Substitutions in a nanobody against a Cupin type-2 domain-containing protein

Target, a Cupin type-2 domain-containing protein from Pseudomonadota: MALPHAQSGEVASVRPLGAQLAGATTSAILKAGQLEVMRVVLPAGKAMREHQTQGEATVQCLEGAVEFHAGESVQLMQPGDFVHLAPRSPHALKAVKDSSVLLTICLVPG

Starting nanobody, numbered sequentially along the chain: EVQVVESGGGLVQPGGSLRLSCAASGFTFRIGFNAMGWYRQAPGNQHERVAIIFGDDSRYYPDSVKGRFTISRDNAKNTGYLQMNSLKSEDTAVYYCAAYSRGPRPLLYWGQGTQVTVSS

Predicted starting complex, target first:
Amino acid sequence: MALPHAQSGEVASVRPLGAQLAGATTSAILKAGQLEVMRVVLPAGKAMREHQTQGEATVQCLEGAVEFHAGESVQLMQPGDFVHLAPRSPHALKAVKDSSVLLTICLVPG
Amino acid sequence: EVQVVESGGGLVQPGGSLRLSCAASGFTFRIGFNAMGWYRQAPGNQHERVAIIFGDDSRYYPDSVKGRFTISRDNAKNTGYLQMNSLKSEDTAVYYCAAYSRGPRPLLYWGQGTQVTVSS
């Protein structure tokens, strides 16, 4: 089920889904002129395969634990951990346990 | 500063066992409140996580080692362990301990590694 996007000035929650995480799917929180924000849901053992974005992005772990892979680098993200990505930076996420992360992408012209 | 030192590697025959140790030190590091894991790297391959233990004692393993490897810790010694049983030639690699801490490098600290060689 897709959730409606938050409008300008509308408060949205990114709190951990907790017990609801097991049935959850990735959803967009907003897509505006300059930003797109999504909650990405990754069950244990699942991965967001290597990809990149045109603009800058950030990833914040909201619950669970994910490995952040960039090149040969591997870093563990736990709730509250945050990483910034420069434009066109290849990266991947691999969930260690059931997780959700907040992905914010800067939308830029090519 | 957080430091981790691996020990216990060596040469072993297929089917054998080894126990690796990871001694962690640092003023603010407490293995019971953080996570620590074991990764391995064979020549020509990327790092593979083979075990991780979190502060709540939950443990995770990939299928390649599940049932053969067991991660544990001794909070009083600030030391983690990896028990490796039923070793196979494909387990040959340099094994690295990784510890999560809030020090100047707040996400992960890696040791220099310890060689494990499984050969007849």

All structures and outcomes here come from computational prediction, and none has been checked by experiment.

1. Y60→W enlarges a CDR2 tyrosine that lies against the target's V96 and K97. Computed binding falls sharply from that of the starting design, which remains the running best. The variant cannot be placed reliably on the target, so its contacts are unknown, but the indole may be too large for the space the tyrosine ring occupies.

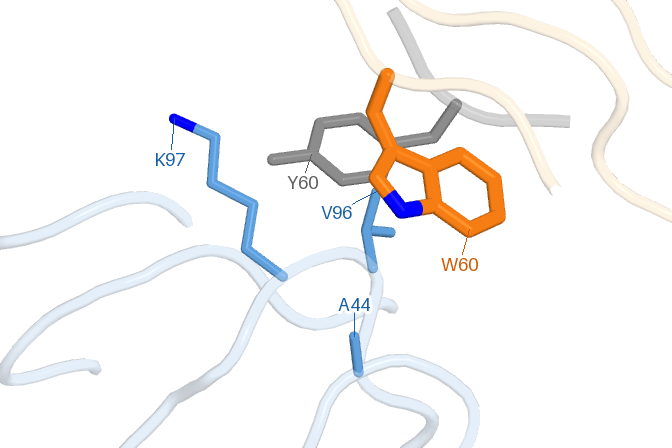
Y60→W near target A44, V96 and K97, with the old side chain in gray, the new one in orange and target residues in blue. Throughout, dashed lines are the polar contacts of just the one model drawn; some don't hold up in repeat predictions, and the text doesn't count them.

2. A35→L + F54→Y changes a CDR1 alanine that grazes target L76 and Q78, and a CDR2 phenylalanine that rests on target A65, Q78, V96 and K97. The pair sends computed binding far down, and no dependable binding geometry emerges. Both substitutions add bulk near target Q78, so crowding is plausible, though either could be responsible.

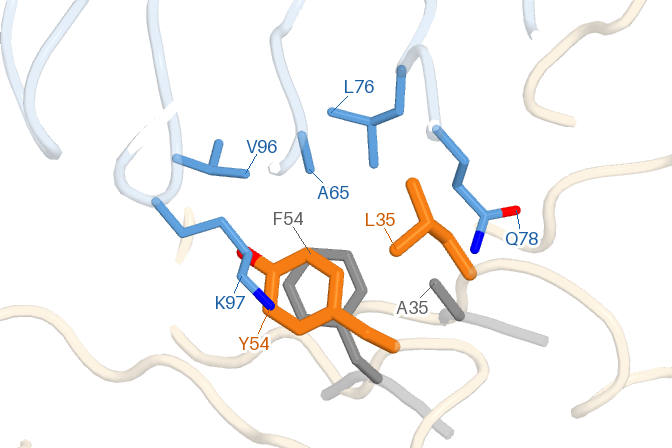
A35→L + F54→Y with target A65, L76, Q78, V96 and K97.

3. Y100→F removes the hydroxyl from a CDR3 tyrosine that sits against target D81 and hydrogen-bonds to it. Computed binding is essentially unchanged, and the substitution is not kept. The phenylalanine leans on target L76 instead, so a nonpolar contact may make up for the lost polar one.

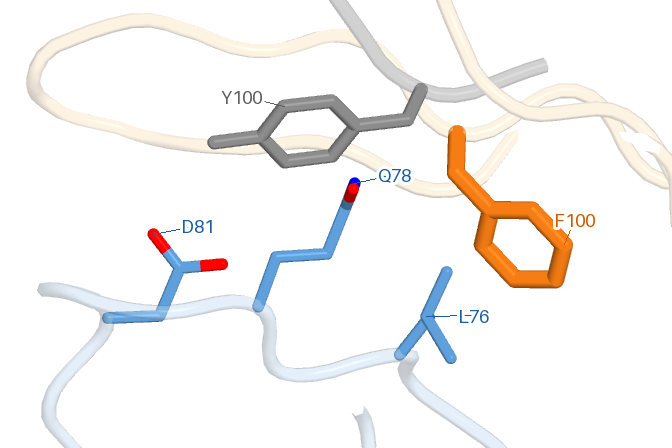
Y100→F beside target L76, Q78 and D81.

4. F54→L + Y100→F replaces the ring covering target A65, Q78, V96 and K97, and again removes the hydroxyl that bonds to target D81. Computed binding holds level, so the starting design stays. Binder L54 only brushes target A65, L76 and K97, while binder F100 meets target Q75 and L76, and binder I52 gains contact with target V96. Since Y100→F alone is neutral, leucine appears tolerable at 54, perhaps because I52 takes over some of the packing.

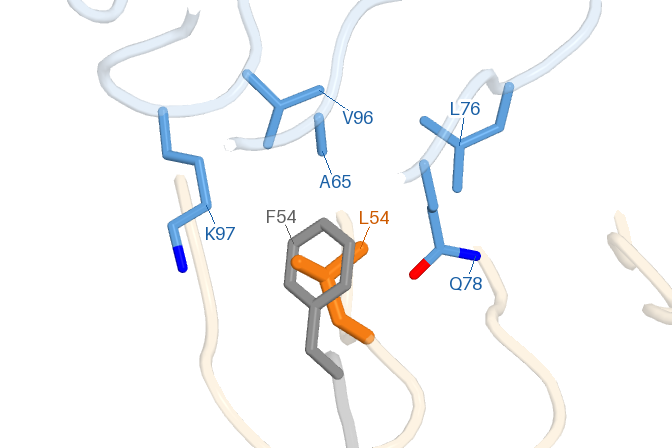
F54→L among target A65, L76, Q78, V96 and K97.

5. D56→Y puts an aromatic ring in place of a CDR2 aspartate in light contact with target K97. There is a large drop in computed binding, and the predicted complex is too uncertain to read. The aspartate may offer a useful negative charge near the lysine or help shape its own loop, or the tyrosine may simply not fit.

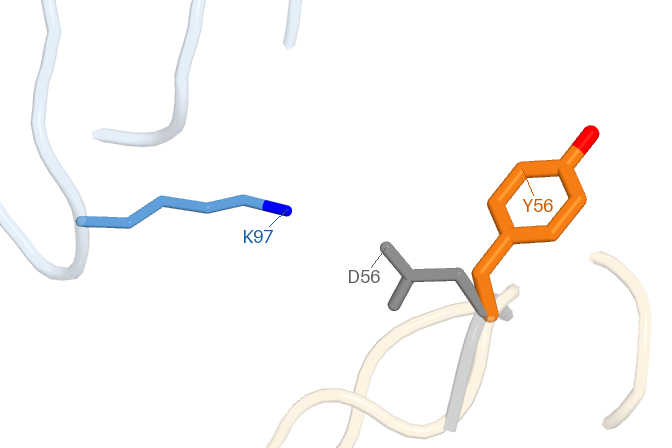
D56→Y near target K97, with the variant superimposed on the earlier design's pose.

6. F54→N exchanges the ring lying on target A65, Q78, V96 and K97 for a small amide. Computed binding goes down steeply. No trustworthy placement is found, but a short polar side chain is probably a poor cover for the alanine, the valine and the aliphatic part of the lysine in this target patch.

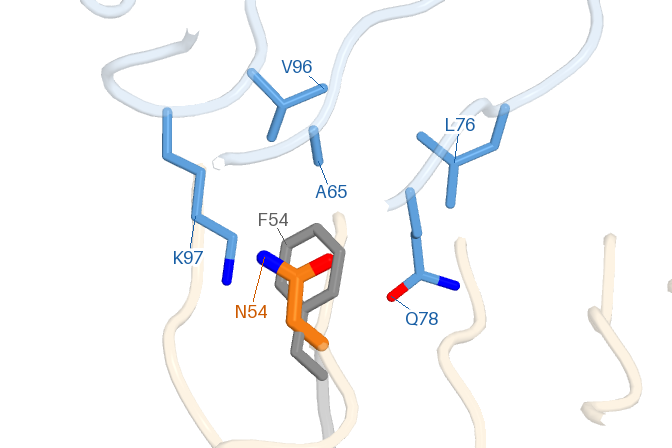
F54→N overlaid on the earlier design's pose, with target A65, L76, Q78, V96 and K97.

7. F54→V gives the same position, facing target A65, Q78, V96 and K97, a small hydrophobic side chain. This too lowers computed binding greatly and leaves the nanobody's placement unresolved. Nonpolar character alone seems insufficient: valine is shorter than the tolerated leucine and branches closer to the backbone, so it may fail to reach the patch.

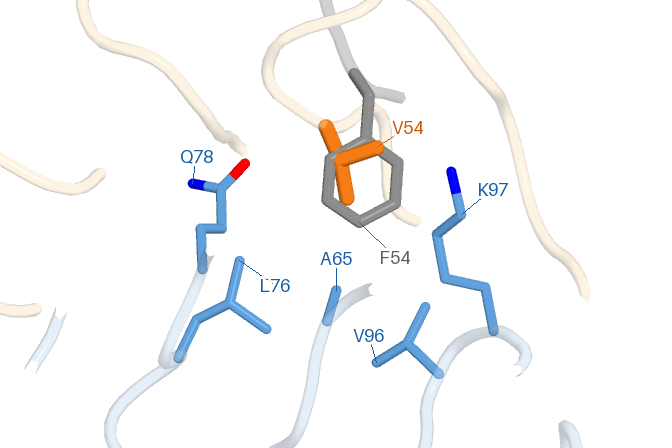
F54→V facing target A65, L76, Q78, V96 and K97.

8. L107→N makes a polar residue of a CDR3 leucine that just reaches target Q75. Computed binding hardly moves, and the starting design is still the running best. The asparagine has no persistent partner, while binder R102 comes to lie against target Q78. The leucine's hydrophobic surface probably contributes little to the interface.

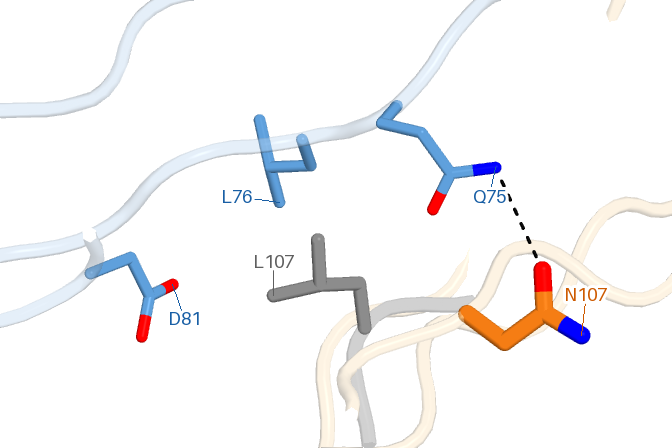
L107→N near target Q75, L76 and D81.

9. L108→S shrinks the next CDR3 leucine, which presses against Q75 and L76 on a target strand. Computed binding rises strongly, and this variant becomes the running best. The serine itself only skims target V74 and Q75, but binder Y100 now packs against target Q75, and the binder's framework residue W110 against target V74. The likely explanation is that the leucine holds its neighbours away from the strand, whereas a small side chain lets them settle onto it.

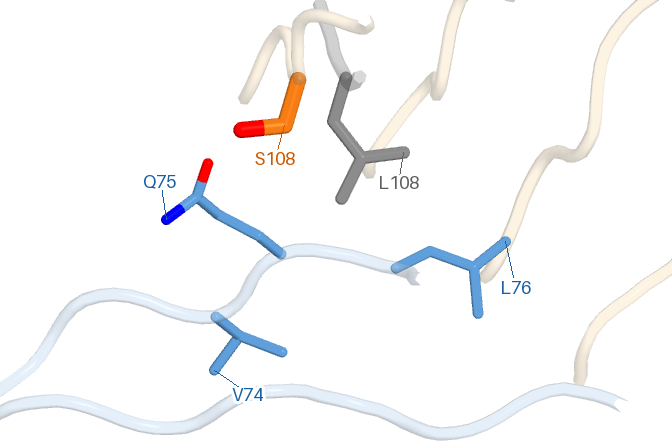
L108→S alongside target V74, Q75 and L76.

10. F54→N + Y60→K, made with S108 in place, swaps both CDR2 rings that contact target V96 and K97 for polar side chains; F54 also covers target A65 and Q78. Computed binding ends up far below the running best, with no reliable geometry to inspect. F54→N is damaging by itself in variant 6 and could account for the loss, so the effect of a lysine near target K97 cannot be separated out.

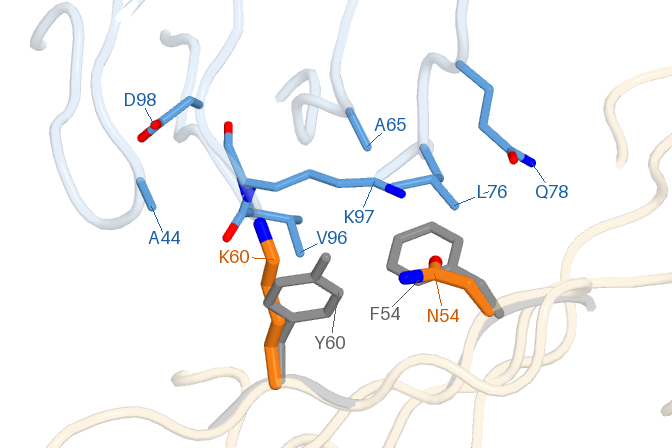
F54→N + Y60→K laid onto the earlier design's pose, with target residues including A65, Q78, V96 and K97.

11. F54→L + L107→R trims the ring on target A65, Q78, V96 and K97, and adds a positive charge at a CDR3 position that now has no stable target contact. Computed binding goes up, and both substitutions join S108 in the running best. Binder L54 lightly touches target A65, L76, V96 and K97, and binder R107 grazes target Q75. The firmer gains lie elsewhere: binder R49 hydrogen-bonds to the backbone of target A95, binder I52 rests on target V96, and the backbone of binder S108 bonds to target Q75. The nanobody may be seating more closely. The I52 contact also accompanies leucine in variant 4, but neither substitution can take the credit alone.

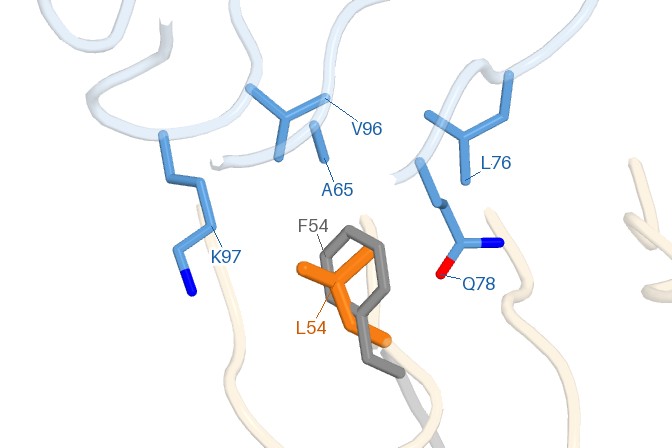
F54→L surrounded by target A65, L76, Q78, V96 and K97.

12. Y100→F removes the hydroxyl from a tyrosine that now lies on target Q75 and L76. The change leaves computed binding about where it is, and tyrosine is retained. Phenylalanine makes the same contacts, which, together with variant 3, suggests that the ring does the work here.

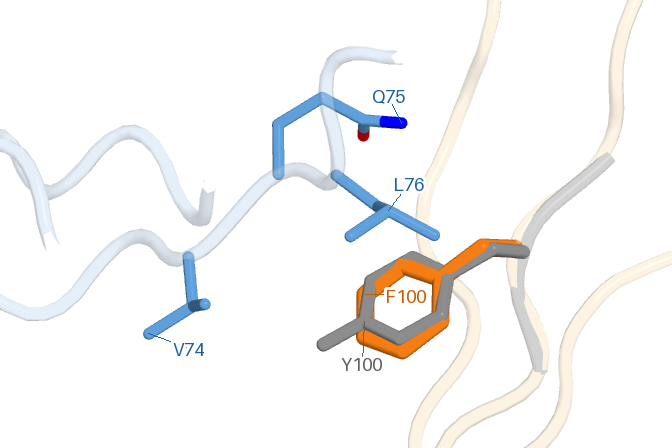
Y100→F next to target V74, Q75 and L76.

13. R102→N + S108→T alters a CDR3 arginine with no lasting target contact and the serine that hydrogen-bonds to target Q75 and the backbone of target V74. Computed binding goes down, and the pair is dropped. Binder N102 gains a hydrogen bond to target Q78, while T108 keeps the bond to V74 but loses those to Q75. Also gone are binder R49's bond to target A95 and binder Y100's contact with target Q75. Threonine's extra methyl may disturb the close fit along the strand, although this variant does not isolate it.

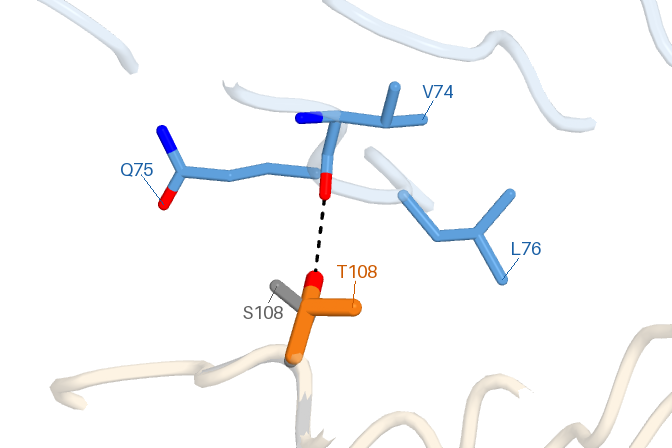
S108→T against target V74, Q75 and L76.

14. R102→K keeps the positive charge at that same CDR3 position, where the arginine has no regular partner. No real change in computed binding follows, and arginine stays. The lysine makes only glancing contact with target Q78, as might be expected at the rim of an interface.

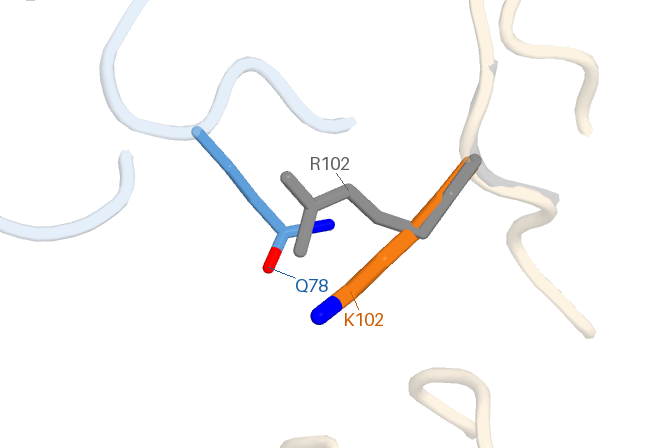
R102→K near target Q78.

15. Y60→F takes the hydroxyl off the CDR2 ring that sits on target V96 and K97. Computed binding stays much the same, as does the running best. The ring keeps its contacts; binder R102 gains a hydrogen bond to target Q78, while binder R49 loses its bond to the backbone of target A95. Set beside the tryptophan variant, this suggests that ring size matters more than the hydroxyl.

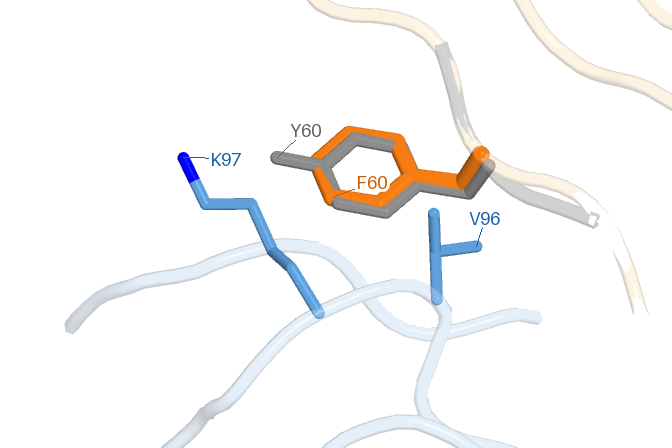
Y60→F with target V96 and K97.

16. L54→Y + P106→Q replaces the leucine that brushes target A65, L76, V96 and K97, and a CDR3 proline in slight contact with target Q75 and D81. Computed binding drops a long way, and the prediction settles on no convincing complex. Tyrosine at 54 also features in the large loss of variant 2, so its hydroxyl may be hard to accommodate. It is paired with another substitution both times, however, and removing the proline could loosen CDR3.

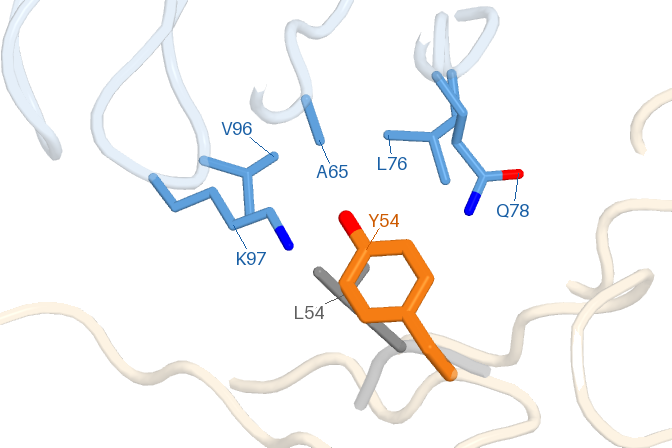
L54→Y amid target A65, L76, Q78, V96 and K97.

17. A35→F places a large ring at the CDR1 alanine, which only just meets target L76. Computed binding falls heavily, and alanine is kept. The phenylalanine does pack against target L76 and Q78, so the contacts alone do not explain the loss. Its bulk may disturb neighbouring binder side chains or hinder a close approach.

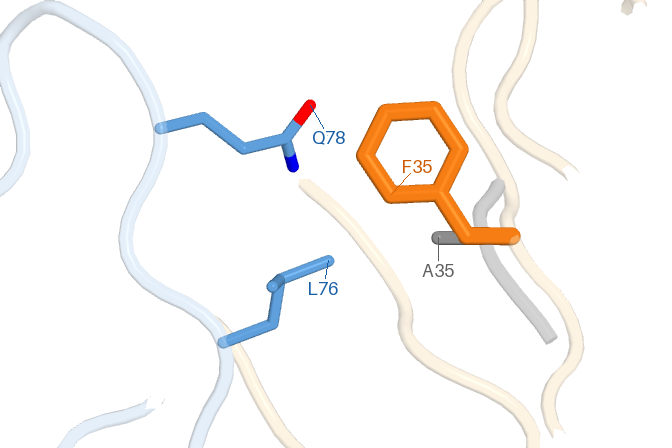
A35→F beside target L76 and Q78.

The best design overall is variant 11, which carries F54→L + L107→R + L108→S. Its computed binding is far above that of the starting design, and its interface is predicted with moderate confidence.

Final sequence: EVQVVESGGGLVQPGGSLRLSCAASGFTFRIGFNAMGWYRQAPGNQHERVAIILGDDSRYYPDSVKGRFTISRDNAKNTGYLQMNSLKSEDTAVYYCAAYSRGPRPRSYWGQGTQVTVSS

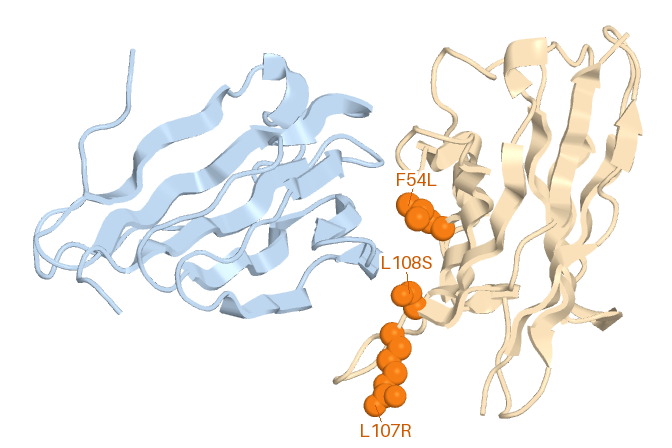
The whole final complex, with the target in pale blue, the binder in pale orange and the side chains that differ from the start as orange spheres.

The predictions favor a binder that lies close along the target strand from V74 to L76. Serine suits binder position 108, where it hydrogen-bonds to the strand and appears to leave room for binder W110 on target V74 and for a ring at binder position 100, tyrosine or phenylalanine, on target Q75 and L76. In the binder's framework, Y39 hydrogen-bonds to target E67, and R49 forms a salt bridge with it while also reaching target A95 and V96. Binder Y39, R49, I52 and W110 are never varied, so their importance is inferred from contacts alone.

Around target V96 and K97, the predictions favor nonpolar surfaces of fairly particular size: isoleucine at binder position 52, leucine or phenylalanine at 54, and tyrosine or phenylalanine at 60. Binder positions 102 and 107 seem more permissive. The predictions weigh against leucine at 108, phenylalanine at 35, valine or asparagine at 54, tyrosine at 56 and tryptophan at 60. Leucine at 35, tyrosine at 54 and threonine at 108 are also suspect, though only on the evidence of paired substitutions.